# Minibinder mutations against a bacterial GYD domain-containing protein

The site on this bacterial GYD domain-containing protein posed a problem of mixed chemistry. Its largely helical surface set alanine, valine, leucine and isoleucine among acidic and basic residues, so a binder had to cover nonpolar patches while accommodating charges of both signs. All structures and binding outcomes here were computed, not measured.

Target sequence: MATFVTMLRYGEEGIKGVGANRTVAVKEAIKRVGGTFVSGYELLGSYDAMIIVEYPNEQAALKANVELNRLIGVSSNTMIAIPISDSDQDFACFL

Starting binder, 64 residues: DEEEEEFNRLLRIAFDLSDEADEKFHGESEEVENIEDRLSKAIRNGDLEAMRRLIRELREALAQ

Predicted structure:
Amino acid sequence: MATFVTMLRYGEEGIKGVGANRTVAVKEAIKRVGGTFVSGYELLGSYDAMIIVEYPNEQAALKANVELNRLIGVSSNTMIAIPISDSDQDFACFL
Amino acid sequence: DEEEEEFNRLLRIAFDLSDEADEKFHGESEEVENIEDRLSKAIRNGDLEAMRRLIRELREALAQ
Repeated sequence: MATFVTMLRYGEEGIKGVGANRTVAVKEAIKRVGGTFVSGYELLGSYDAMIIVEYPNEQAALKANVELNRLIGVSSNTMIAIPISDSDQDFACFL
Repeated sequence: DEEEEEFNRLLRIAFDLSDEADEKFHGESEEVENIEDRLSKAIRNGDLEAMRRLIRELREALAQ
């Protein structure tokens, strides 16, 4: 399992309807590929939401993103995430 | 409740069929794309009857 950050854009079609249904659909897409929804935030700006998800691998993350786009009309951009506390310790050793 | 459970059930079926449709058609069937667009709208609106109808249409398209 690894941690990923996914930035979401609902688009014109994806923003229509009931937001609770969109949230259920996002969580189902994550579950289908063996992922775990960690947390989510509605955003102001270029993206509409950000979610933190644990996936077994990068291919699971990609499959979830494709399914969200295809069936729900939500586009996504996913990045692997490494905890800052671990990174700070590592960088402190090199600085 | 019963409506939330039914929505979740239909949603899981929709994802399964959408995955099957992608494997079979690779996004190149206008009929399938149209059905999926309408199904996507029904999902966003929580319209259970539309979801059931469009799932049936998608299954029929996949059977051909």

In the starting model, the binder's first helix laid F7, L11 and F15 along the target, while its D16, D19 and D22 formed salt bridges. Its second helix contributed S40, I43 and R44. Each mutant was compared with the parent sequence, meaning the best design up to that point.

## F15→I/D22→E/I43→F

Mutant F15→I/D22→E/I43→F behaved as a compromised binder in the prediction and was dropped. In the parent sequence, F15 lay against target A25, E28, A29, R32, E67 and L71, D22 paired with target R70, and I43 touched target I72. The mutant could not be placed reliably, and no single mutation could be blamed.

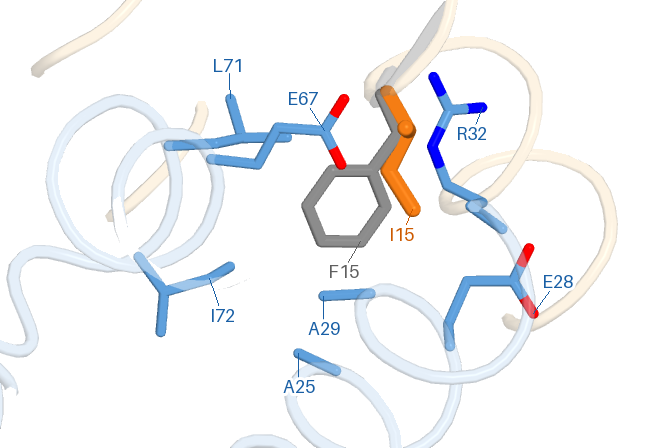
F15→I is overlaid on the earlier pose near target A25, A29 and L71, with the old side chain gray, the new one orange and target residues blue. Throughout, dashed lines are the polar contacts of just the one model drawn; some don't hold up in repeat predictions, and the text doesn't count them.

## F15→E

The sequence containing F15→E was predicted to bind more loosely and was discarded. No dependable pose emerged. Glutamate probably suited this first-helix position poorly because it removed a broad nonpolar face and brought negative charge near target E28 and E67.

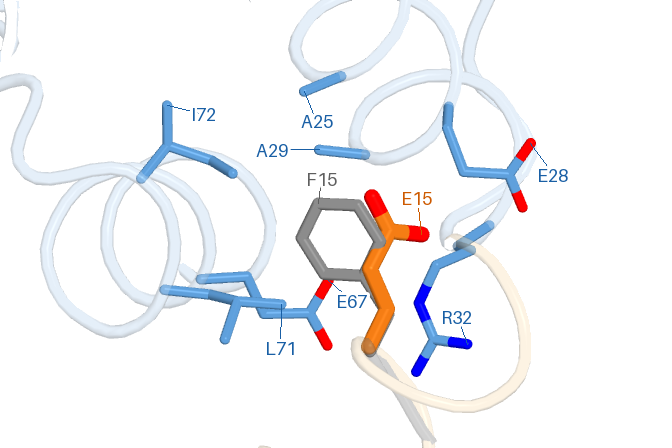
F15→E is overlaid on the earlier pose beside target E28, R32, E67 and L71.

## D22→W

With D22→W, predicted binding was essentially unaffected, so the parent sequence stayed. Tryptophan rested against target R70 where aspartate had formed a salt bridge. Binder S18 lost its hydrogen bond to R70, but binder E33 and E36 both paired with that arginine, which may have compensated.

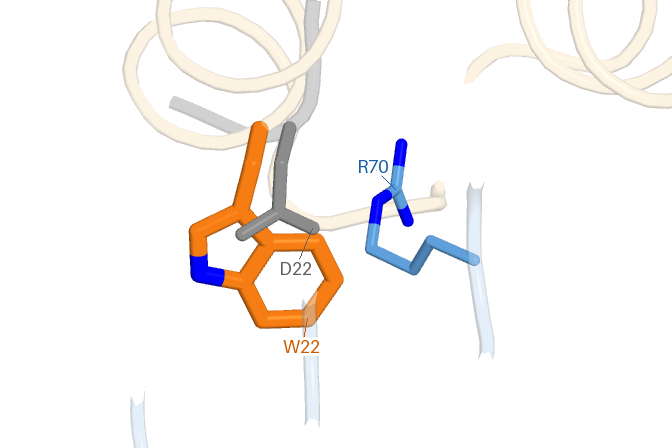
D22→W is shown beside target R70.

## E2→A/S18→A/I43→V

Mutated by E2→A/S18→A/I43→V, the binder was expected to bind less strongly and was set aside. E2 had made no steady contact, S18 had hydrogen-bonded to target R70 and touched L71, and I43 had met target I72. Without a credible pose, the three effects could not be separated.

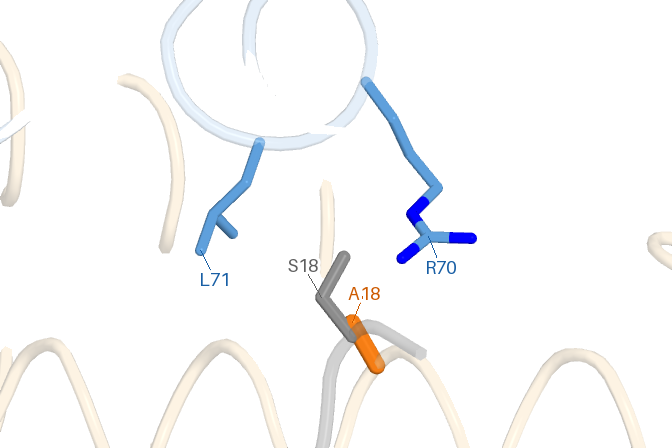
S18→A is shown with target R70 and L71.

## E36→R

The computed verdict on E36→R was a gain, and this mutant became the parent sequence. The second-helix glutamate had only grazed target R70, and its replacement put a like charge nearby. Binder S18 also lost its contacts with target R70 and L71, and binder D19 its salt bridge to target K63. These changes did not explain the improvement.

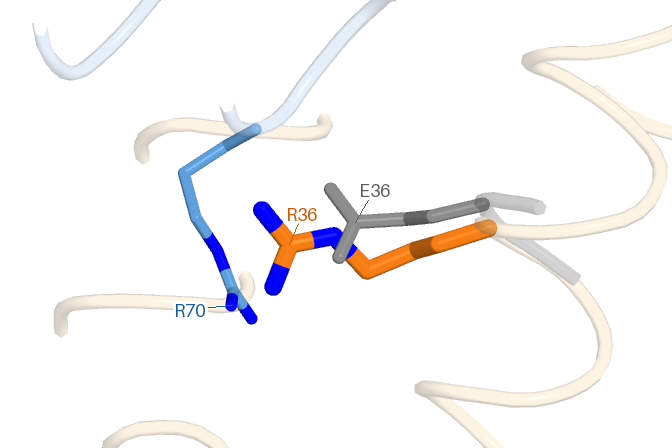
E36→R is shown beside target R70.

## F7→W/L11→T/R12→A

In the model, F7→W/L11→T/R12→A made the binder less sticky, and it was rejected. W7 met target I15, N21 and A25, whereas F7 had covered N21 and V24. The smaller T11 and A12 scarcely reached the target, giving up the packing of L11 on target V24, A25 and E28, and of R12 on E28.

Binder E4, A14 and F15 gained contacts, but D22 lost its salt bridge to target R70 and I43 left target I72. Thinner nonpolar coverage was a plausible cause, though no mutation was isolated.

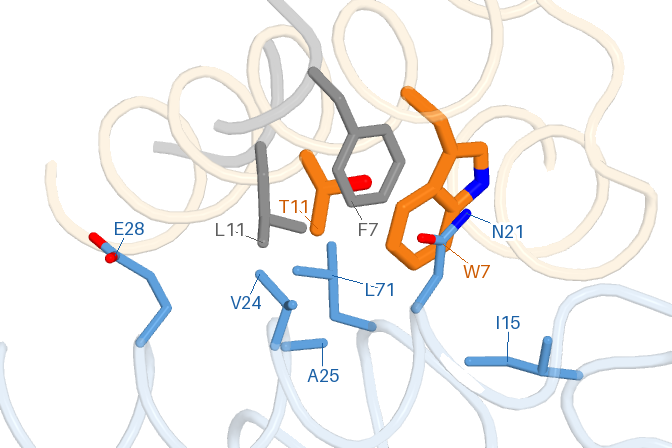
F7→W and L11→T are shown with target I15, N21, V24, A25, E28 and L71.

## R12→P

Mutant R12→P was a poorer binder by prediction and was not kept. Arginine had leaned on target E28, and the proline mutant found no convincing pose. Proline lacks the amide hydrogen used in helical bonding, so it may have disturbed the first helix in this background.

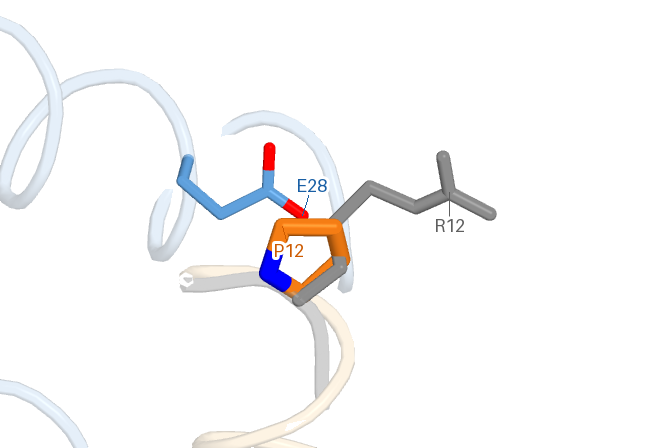
R12→P is shown beside target E28.

## F7→Y/E33→K/R44→K

The sequence containing F7→Y/E33→K/R44→K bound more loosely in the calculation and was abandoned. F7 had covered target N21 and V24, while E33 had no steady partner. R44 had touched target E13, G14 and I72, with hydrogen bonds to E13, V18 and N21. The mutant's placement was too uncertain to show which change mattered.

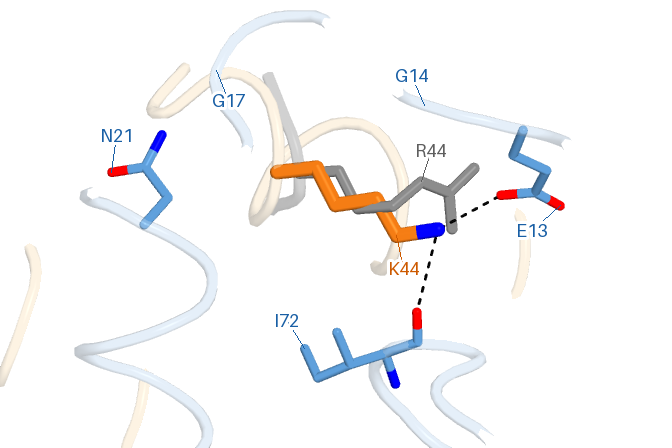
R44→K is shown with target E13, G14, G17, N21 and I72.

## I43→V

For I43→V, predicted binding was about level, and isoleucine was retained. The shorter valine only brushed target L71 and I72, against which isoleucine had packed. Around target R70, binder D22 lost its salt bridge, while D37 gained one, E33 added a backbone hydrogen bond and R36 moved into contact. These gains and losses may have cancelled.

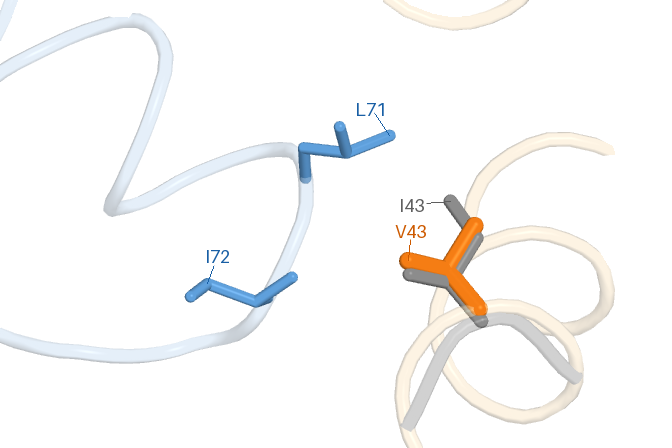
I43→V is shown with target L71 and I72.

## F15→Y

With F15→Y, the binder was expected to bind about as strongly, leaving the parent sequence in place. Tyrosine preserved the ring's contacts with target E28, A29, R32, E67 and L71 and added a hydrogen bond to the target A25 backbone. Binder R44 also came near the like-charged target R22. Keeping the six-membered aromatic ring probably explained the tolerance.

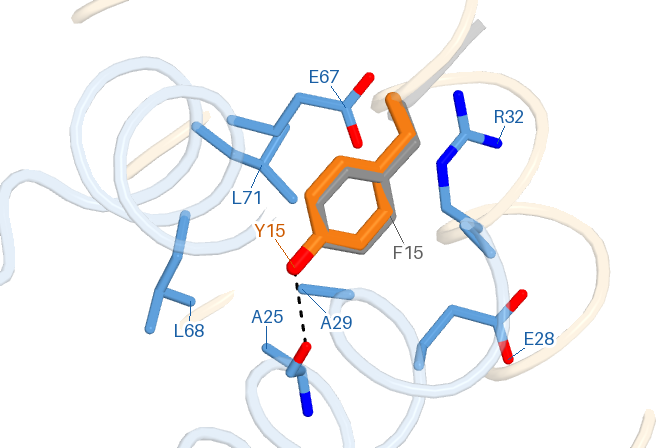
F15→Y is shown among target A25, E28, A29, R32, E67, L68 and L71.

## E3→D/R12→P/R44→I

E3→D/R12→P/R44→I was a predicted gain and became the parent sequence. Position 3 still made no steady contact. P12 maintained the packing on target E28 and added a backbone hydrogen bond to target R32. I44 kept the backbone hydrogen bond to target N21 but shed the arginine's other contacts.

Elsewhere, binder S18 and L39 settled against target L71, and binder R36 against target R70. Proline, unfavorable alone, was thus acceptable in this combination, although no one mutation could be credited.

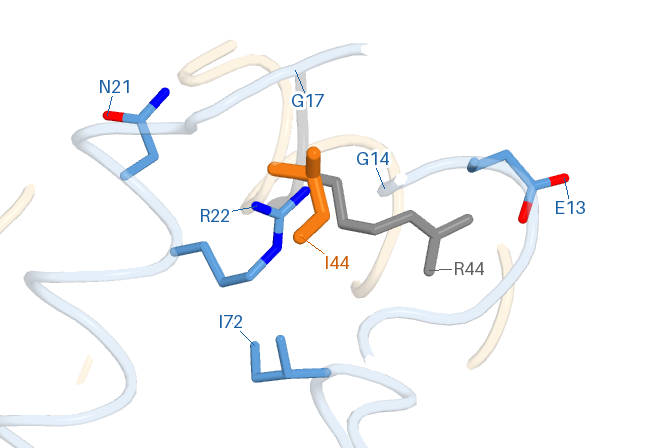
R44→I is shown with target E13, G14, G17, N21, R22 and I72.

## I43→V in the new background

This time I43→V made the modelled binder far stickier, and it was carried forward. Valine kept the contact with target I72 but released L71. Binder A14 now reached target L71, F15 reached target L68, and S18 hydrogen-bonded to the target R70 backbone, while binder E33 and R36 lost their interactions with R70.

The smaller side chain may have let the first helix seat more closely. Since the same mutation had been neutral earlier, its benefit apparently depended on the intervening changes.

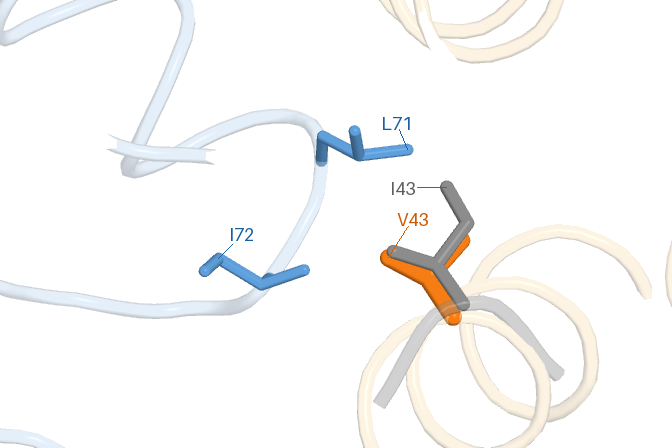
I43→V is shown beside target L71 and I72.

## S18→V/D19→E/N45→R

Mutant S18→V/D19→E/N45→R was predicted to be an improved binder and became the parent sequence. V18 packed against target R70, replacing serine's hydrogen bond there and its contact with L71. The longer E19 bridged target R32 and K63, whereas D19 had bridged R32 and R70, and it remained near the acidic target E67. Position 45 still only skimmed target N21.

Binder E33 and R36 also returned to target R70. Better distribution of acids among the target's basic residues may have helped, but the mutations were not tested separately.

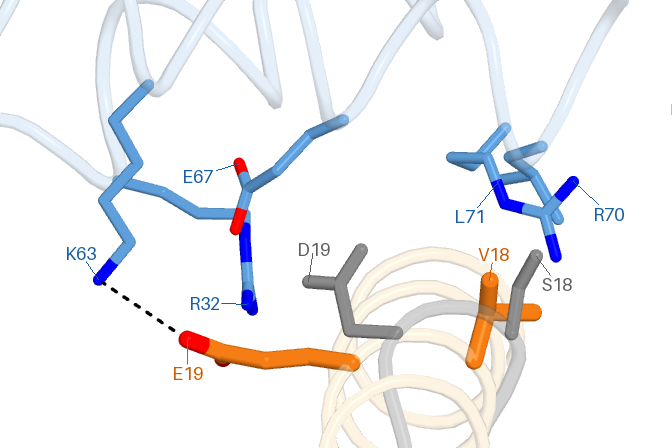
D19→E and S18→V are shown with target R32, K63, E67, R70 and L71.

## A14→N

The sequence containing A14→N had weaker predicted binding and was discarded. Asparagine touched target L71, as alanine had, but binder L39 lost its contact with that leucine. A larger, polar amide probably fitted badly in this nonpolar spot.

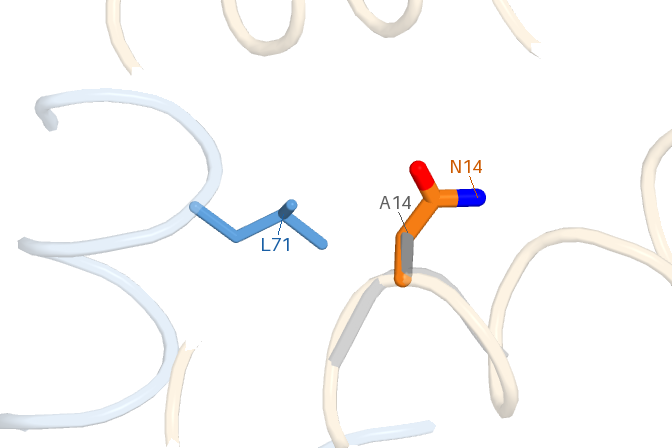
A14→N is shown beside target L71.

## D22→E

With D22→E, computed binding suffered, so aspartate stayed. Glutamate still lay against target R70 but no longer formed the salt bridge. Binder A14 and L39 also left target L71, and binder R36 lost its packing on R70. Because tryptophan had been tolerated earlier, this wider loosening seemed a likelier cause than size or the missing salt bridge alone.

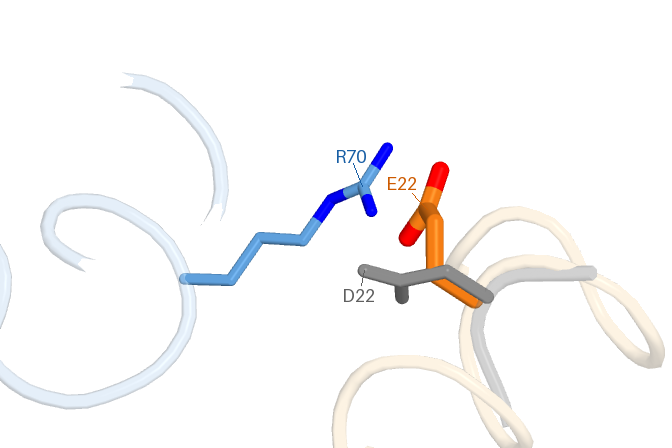
D22→E is shown beside target R70.

## I44→R

Reverted by I44→R, the binder was expected to bind much less strongly, and isoleucine was kept. Isoleucine had packed on target E13 and I72. Arginine formed a salt bridge with E13, hydrogen-bonded to the I72 backbone, and retained the I72 packing and the backbone bond to target N21. The contacts did not account for so large a loss, though burying a charged group may have been costly.

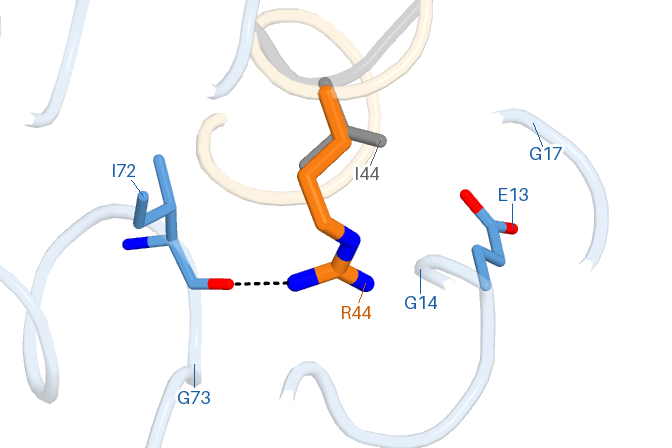
I44→R is shown with target E13, G14, G17, I72 and G73.

## G46→Q

The predicted verdict on G46→Q was a large loss, and it was rejected. This loop glycine had hardly reached target N21, whereas glutamine packed against it and formed a hydrogen bond. However, binder F7 lost target V24, and binder F15 lost target A25 and L68. The added side chain may have propped the binder away or strained a turn suited to glycine.

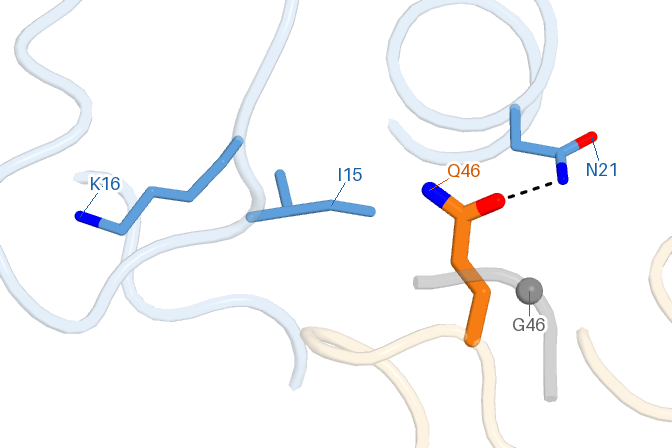
G46→Q is shown with target I15, K16 and N21.

## F15→W/E19→R/D22→S

F15→W/E19→R/D22→S left the binder far less sticky by prediction, and it was dropped. No trustworthy pose was obtained. The mutations enlarged the central ring, reversed the charge facing target R32 and K63, and removed an acid paired with target R70. Any of these could have contributed.

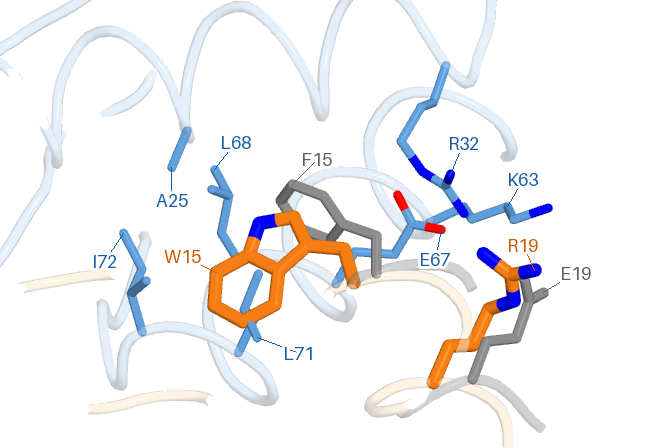
F15→W and E19→R are overlaid on the earlier pose near target A25, R32, K63, E67 and L71.

## The final design

The best design overall carried E3→D/R12→P/S18→V/D19→E/E36→R/I43→V/R44→I/N45→R. It was predicted to bind far better than the starting binder, with a confidently modelled interface.

Final sequence: DEDEEEFNRLLPIAFDLVEEADEKFHGESEEVENIRDRLSKAVIRGDLEAMRRLIRELREALAQ

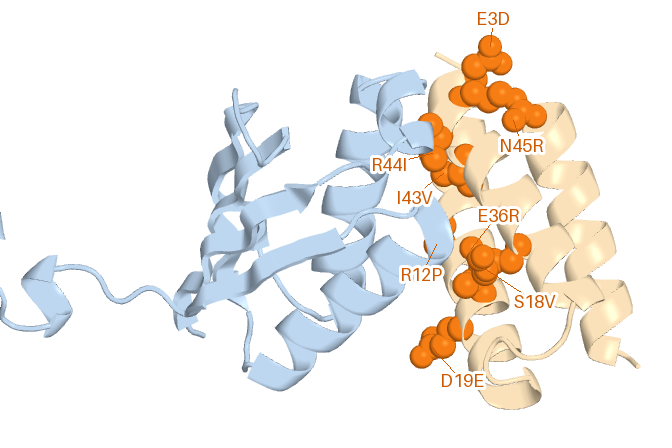
The final complex is shown with the target pale blue, the binder pale orange and side chains that differ from the start as orange spheres.

## What the target wanted from a binder

The predictions favored a nonpolar core centered on binder F15, which spanned the target from A25 and A29 to L68 and L71. Tyrosine served about equally well there. Binder F7 and L11 extended the core over target V24, while A14, L39, V43 and I44 covered target L71 and I72, and S40 hydrogen-bonded to the L71 backbone. In the later backgrounds, alanine was preferred at 14, valine at 43, isoleucine at 44 and glycine at 46.

Around that core, the favored design placed acids opposite the target's basic residues: binder D16 at R32, E19 at R32 and K63, and D22 and E33 at R70. Binder V18 and R36 also packed on R70, the latter despite its like charge.

The predictions disfavored glutamate at binder positions 15 and 22, asparagine at 14, glutamine at 46 and a return to arginine at 44. Proline at 12 succeeded only alongside other mutations. An added hydrogen bond or salt bridge did not ensure better predicted binding, and mutants that lost nonpolar packing elsewhere often fared worse.